# Variants of a minibinder against DNA polymerase IV

The target was the UmuC domain of DNA polymerase IV from Bacillus anthracis.

Target sequence: ILHVDMNCFFASVEIAHDSSLQGKPLAVAGNEKERKGIIITCSYEAREYGIRTTMPLWEAKRLCPQLIVRRPNFTLYREASFQMFQILSRFTEKIQPVSIDEGYLDITDCYALGSPLEIAKMIQQALLTELQLPCSIGIAPNLFLAKTASDMKKPLGITVLRKRDIPEMIWPLPVGAMHGIG

Starting binder: NHVVTLQDVDQLLGRDFNRRFDFIEGRLLEMLERGEISQASVDDFREIRQEFKDTYVQLEEEARQ

In silico complex, binder last:
């Protein structure tokens, strides 16, 4: 199972649409005037300044005076989501969409394309070159572990989790007895 | 089969954005209560939510063409 999770989706789609924004701190946010707007999401570059969702825009600009602000473009996000799933469909028909920016792929029958790691690299590269959208991918034997794996390395991470990794990576403090976990 | 259609994406948009926006608005209301933001900030975010709703309806109508 692969879990594909796009990185900073709204901001990344804005950057893909306007390449002059690449490498610059960007926020998708509300109105800049009268101290009204709040951060909905932001680029990876903006996050390095401590900018986060729900932060007032005036505070974000204090942390990063060069911050570029865009209002949400929902039509653009819709199109990017569809294009993402279209690219994923080239690798397998067994896709479970979870949200506008993530999905599971069952690649158990895709051995002719390569190893799970090779397929994940091909997907990440395809999304990056064709859509200019970064993603993190988790590789695991089940949906839960695949989702967990994709959250571990961002941006552009590819993480493999096996059942033997559960105690070391997922449960820092076990609560009560746990059975059947390998 | 598991082929993702544009109609599937539209359903995800509706569900996913509403969940994300509910979370954000909830946090903003807490911030308003603490005096960290004004009602104008909450109103501005609610305008964004309305823009999403209007866009979603328009896109669905176009997709049926």
């Amino acid at each position: 199972i692969l879990h594909v999770d796009m990185n900073c989706f709204f901001a990344s789609v804005e950057i893909a649409h306007d390449s002059s924004l690449q490498g610059k701190p960007l926020a998708v946010a509300g109105n800049e005037k009268e101290r009204k707007g709040i951060i909905i999401t932001c680029s990876y570059e903006a996050r390095e300044y401590g900018i986060r969702t729900t932060m007032p825009l005036w505070e974000a600009k204090r942390l990063c005076p060069q911050l570029i602000v865009r209002r949400p473009n929902f039509t653009l996000y819709r199109e990017a989501s569809f294009q993402m799933f279209q690219i994923l469909s080239r690798f397998t028909e067994k896709i479970q969409p979870v949200s506008i920016d993530e999905g599971y792929l069952d690649i158990t029958d895709c051995y002719a394309l390569g190893s799970p790691l090779e397929i994940a690299k091909m997907i990440q590269q395809a999304l990056l070159t064709e859509l200019q959208l970064p993603c993190s991918i988790g590789i695991a034997p089940n949906l839960f572990l695949a989702k967990t794996a994709s959250d571990m390395k961002k941006p552009l991470g590819i993480t493999v989790l096996r059942k033997r990794d559960i105690p070391e990576m997922i449960w820092p403090l076990p609560v009560g007895a746990m059975h059947g976990i390998g | 089969n598991h082929v993702v259609t544009l109609q599937d994406v539209d359903q995800l948009l509706g569900r996913d954005f509403n969940r994300r926006f509910d979370f954000i608005e909830g946090r903003l209301l807490e911030m308003l209560e603490r005096g960290e933001i004004s009602q104008a900030s909450v109103d501005d975010f609610r305008e964004i939510r309305q823009e999403f709703k209007d866009t979603y309806v328009q896109l669905e109508e176009e997709a049926r063409q």

All structures and binding outcomes were computed predictions, and none was measured.

## Step 1. Positions 10, 13 and 31

With binder aspartate 10 changed to threonine, leucine 13 to phenylalanine and methionine 31 to arginine, binding was predicted to be slightly better. Phe13 kept leucine's contacts with target Arg78 and Ile100 and added Phe74 and Tyr77, plausibly suiting that aromatic patch. Thr10 replaced a salt bridge to target Arg78 with a hydrogen bond, while Arg31 left target Pro56 and lay near the like-charged Arg52. No mutation could be credited alone, and all three were carried forward.

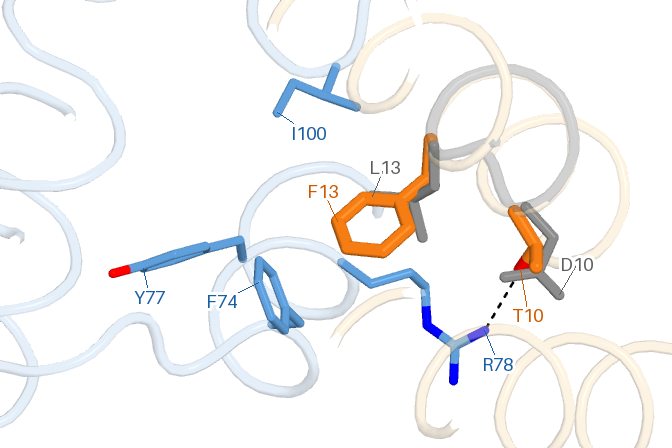
Leucine 13 to phenylalanine and aspartate 10 to threonine (old side chains gray, new orange), with target Phe74, Tyr77, Arg78 and Ile100 (blue). The close-ups each come from a single predicted structure, whose polar contacts are dashed; the discussion ignores those that don't recur across predictions.

## Step 2. Positions 13, 24, 31 and 41

The variant combining phenylalanine 13 to leucine, isoleucine 24 to tyrosine, arginine 31 to histidine and serine 41 to proline was expected to bind about as well as the running best. Leu13 retained only target Ile100, and Pro41 lost serine's hydrogen bond to the target's Lys36 backbone. Tyr24 perhaps compensated by bonding to the backbone of target Ile40. The set was not kept.

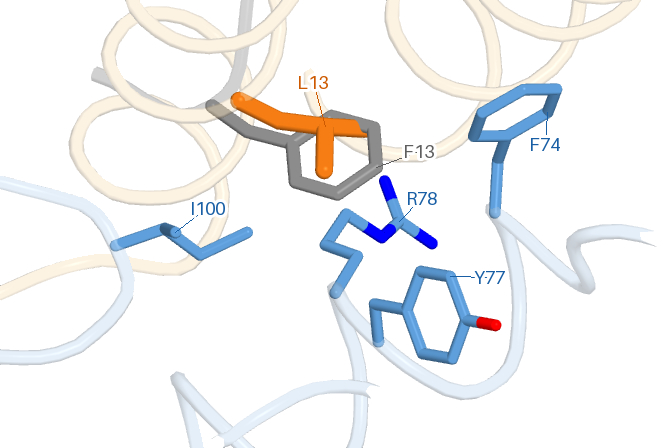
Phenylalanine 13 to leucine, with target Phe74, Tyr77, Arg78 and Ile100.

## Step 3. Position 40

When alanine 40 to glycine was modeled, the complex was essentially unaffected. Both residues only grazed target Lys36, so the methyl group seemed dispensable. The running best stood.

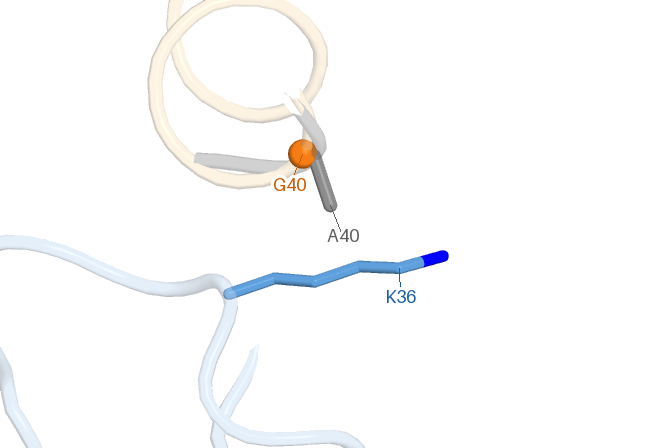
Alanine 40 to glycine, beside target Lys36.

## Step 4. Positions 17, 23, 40 and 58

Changing phenylalanine 17 to methionine, phenylalanine 23 to tryptophan, alanine 40 to glycine and glutamine 58 to arginine raised predicted affinity. The larger Trp23 reached target Thr54, where phenylalanine had made no lasting contact. Met17 held target Phe10 but gave up Phe74, Tyr77 and Ile100, and Arg58 merely brushed target Thr75. Gly40 had been neutral alone, suggesting that the gain lay among the other three. All four entered the running best.

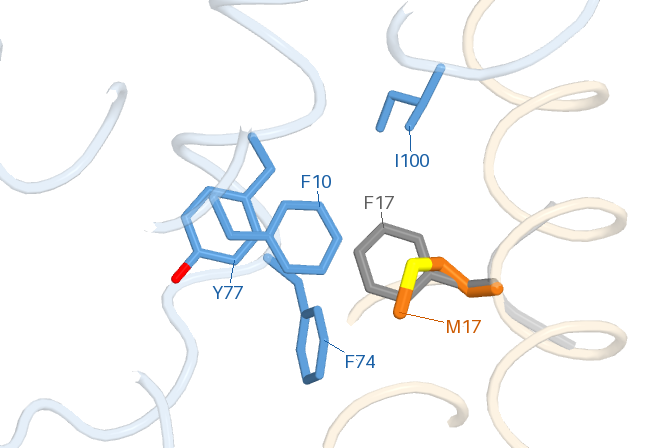
Phenylalanine 17 to methionine, with target Phe10, Phe74, Tyr77 and Ile100.

## Step 5. Position 61

Following glutamate 61 to alanine, computed affinity stayed level with the running best. Neither side chain consistently engaged the target, and the mutation was not retained.

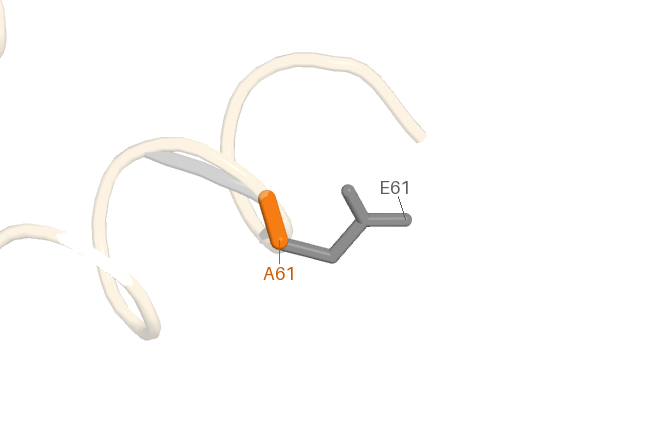
Glutamate 61 to alanine, with no target residue near enough to draw.

## Step 6. Positions 13, 31, 40 and 63

With phenylalanine 13 changed to tryptophan, arginine 31 to threonine, glycine 40 to aspartate and alanine 63 to glutamine, binding was predicted to be poorer. Arg31 had by now formed a hydrogen bond with target Thr54, which the shorter threonine lost. Trp13 added bulk without new partners, although Gln63 gained a hydrogen bond to target Arg78. Lost reach or crowding may have been responsible, and the set was dropped.

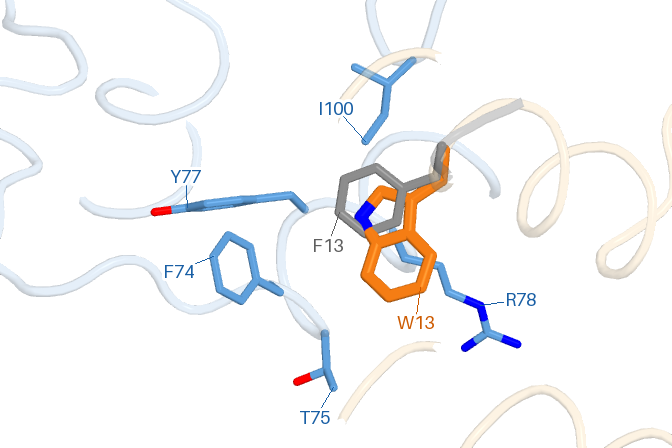
Phenylalanine 13 to tryptophan, with target Phe74, Tyr77, Arg78 and Ile100.

## Step 7. Position 4

The valine 4 to proline variant was expected to bind slightly more tightly than the running best. Both residues lay against target Phe85, Ile95 and Pro97, but the binder's neighboring Val3 now met target Ser89 and Glu93. Proline may have stiffened this loop while preserving its hydrophobic fit, and it was carried forward.

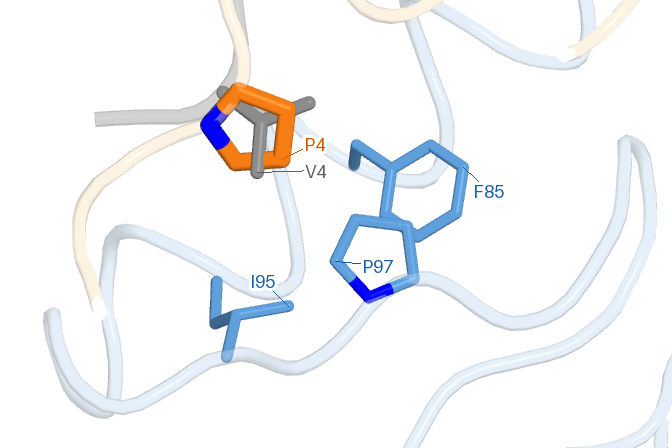
Valine 4 to proline, with target Phe85, Ile95 and Pro97.

## Step 8. Positions 16, 20, 48 and 59

When aspartate 16 to asparagine, arginine 20 to lysine, isoleucine 48 to phenylalanine and leucine 59 to tryptophan were modeled, the complex was greatly destabilized. Lys20, though still positive, lost arginine's salt bridge to target Asp101. In the second helix, Phe48 and Trp59 each touched more of the target, both reaching its Phe74. The broken bridge or the added bulk may have outweighed those contacts, and none of the mutations was kept.

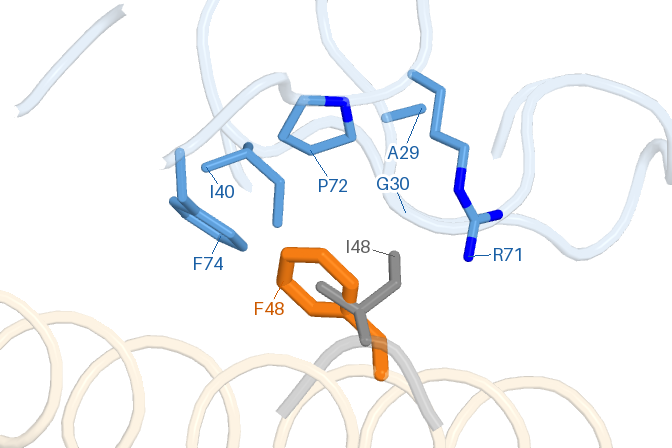
Isoleucine 48 to phenylalanine, with target Gly30, Ile40, Pro72 and Phe74.

## Step 9. Position 45

Changing phenylalanine 45 to tyrosine left predicted affinity about the same. The more polar ring no longer rested on target Ile38, and the contacts did not explain why this cost so little. Phenylalanine stayed.

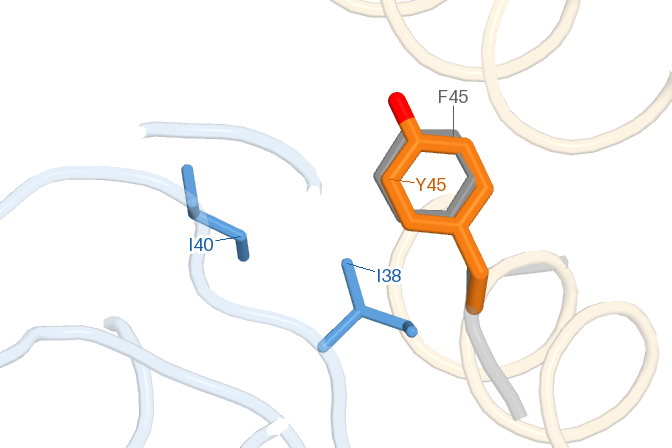
Phenylalanine 45 to tyrosine, with target Ile38 and Ile40.

## Step 10. Position 52

Following phenylalanine 52 to tryptophan, modeled affinity was maintained relative to the running best. Either ring leaned on target Phe74, so the larger one apparently offered nothing extra and was not adopted.

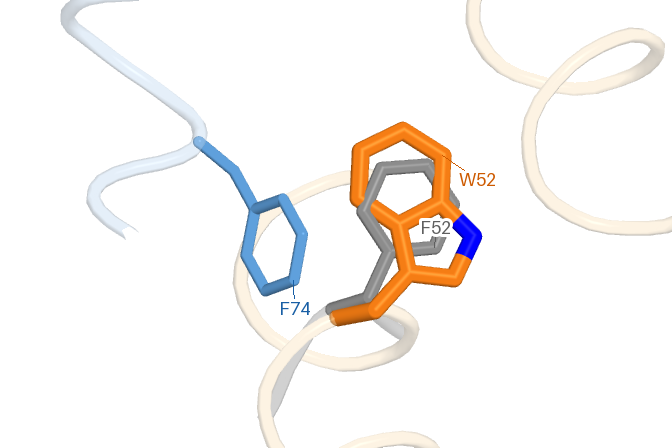
Phenylalanine 52 to tryptophan, beside target Phe74.

## Step 11. Positions 4, 5, 6 and 37

With proline 4 changed to histidine, threonine 5 to valine, leucine 6 to phenylalanine and isoleucine 37 to arginine, binding was predicted to be far poorer. The polar His4 lost proline's hold on target Phe85, Ile95 and Pro97, and binder Val3 came away from target Ser89 and Glu93. This loosening probably outweighed new contacts from Val5 to target Phe82 and from Arg37 to target Thr54. The variant was discarded.

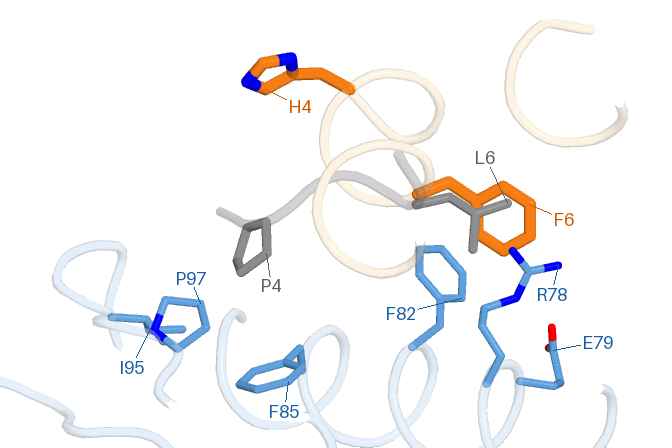
Leucine 6 to phenylalanine and proline 4 to histidine, with target Arg78, Phe82, Phe85, Ile95 and Pro97.

## Step 12. Positions 7, 28 and 61

The variant combining glutamine 7 to leucine, leucine 28 to valine and glutamate 61 to alanine was expected to bind comparably to the running best. The shorter Val28 lost target Thr54 but kept its hydrophobic partner Ile38, and the other two positions lay off the interface. Nothing was carried forward.

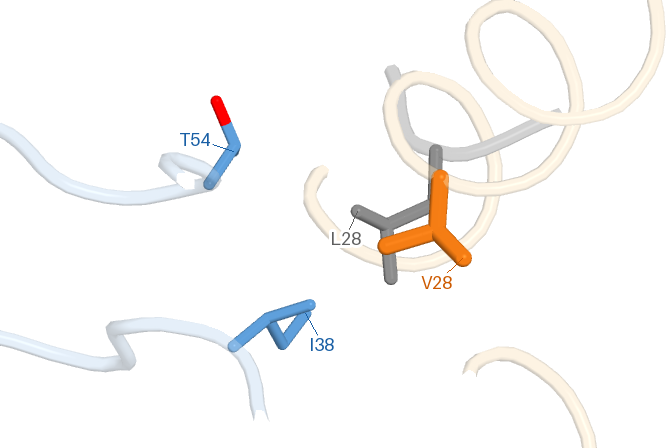
Leucine 28 to valine, with target Ile38 and Thr54.

## Step 13. Positions 6, 12 and 27

When leucine 6 to tyrosine, leucine 12 to isoleucine and arginine 27 to threonine were modeled, the complex was about as stable as before. Tyr6 added a hydrogen bond to target Glu79, Ile12 lost target Val98, and Thr27 still met target Thr54. Gain and loss may have canceled, and the running best stood.

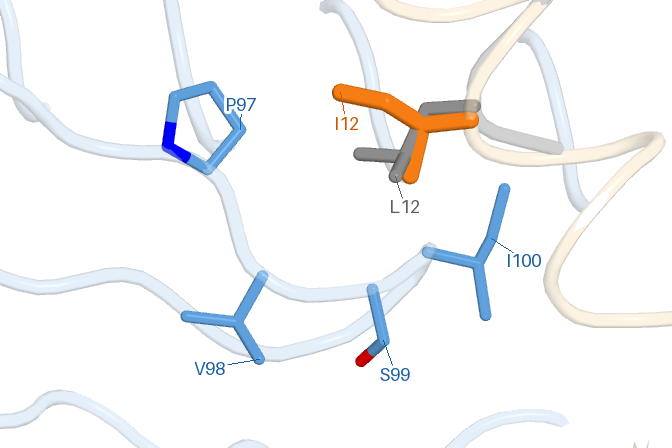
Leucine 12 to isoleucine, with target Pro97, Val98, Ser99 and Ile100.

## Step 14. Positions 13, 27 and 41

Changing phenylalanine 13 to leucine, arginine 27 to glutamine and serine 41 to alanine left computed affinity roughly unchanged. Leu13 relinquished target Phe74 and Tyr77, and Ala41 lacked the hydroxyl that had bonded to the target's Lys36 backbone. New packing of binder Val9 against target Arg78 and Phe85 possibly made up the difference. The set was not kept.

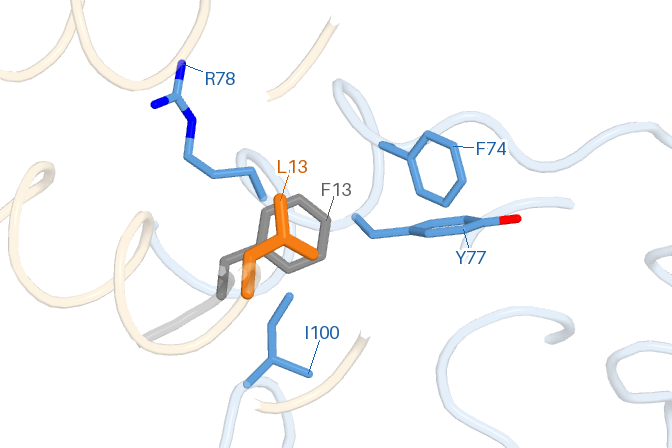
Phenylalanine 13 to leucine, with target Phe74, Tyr77, Arg78 and Ile100.

## What the predictions favored

The best design overall was that of step 7, which also carried the mutations of steps 1 and 4. It was predicted to bind far better than the starting binder.

Final binder: NHVPTLQDVTQLFGRDMNRRFDWIEGRLLERLERGEISQGSVDDFREIRQEFKDTYVRLEEEARQ

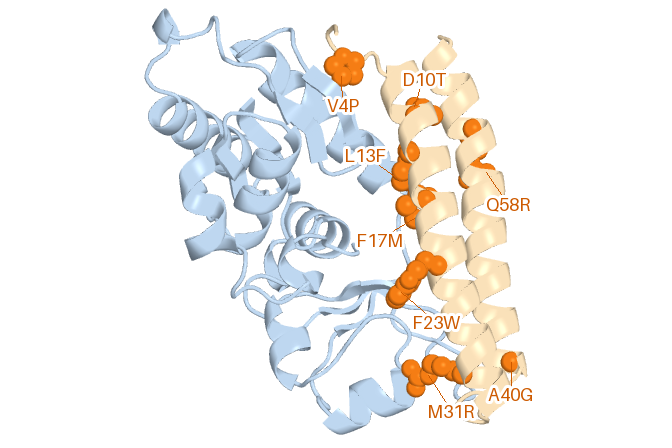
The final complex, with the target pale blue, the binder pale orange and side chains differing from the start as orange spheres.

The predictions favored a compact nonpolar residue at binder position 4, against target Phe85, Ile95 and Pro97. Proline there gave the only gain isolated to one mutation, and it was slight. Along the first helix, hydrophobic residues at 6, 9, 12, 13, 17 and 21 covered the target surface around Phe10, Phe74, Phe82 and Pro97 to Ile100. Tryptophan at 23 arrived in a favored combination. The preferred design also had arginine at 20, paired with target Asp101, and at 31, reaching the backbone of target Thr54.

In the second helix, an aliphatic residue at 48 met target Ile40, an aromatic at 52 met target Phe74, and glutamates at 51 and 62 paired with target Arg71 and Arg78. Binder positions 27, 41, 45 and 61 tolerated the changes tried.

The predictions disfavored variants containing histidine at 4, lysine at 20, threonine at 31, or bulkier aromatics at 13, 48 and 59, although each was tested only alongside other mutations. Preserving the loop's hydrophobic fit and the arginine contacts appeared to matter more than adding contacts through size alone.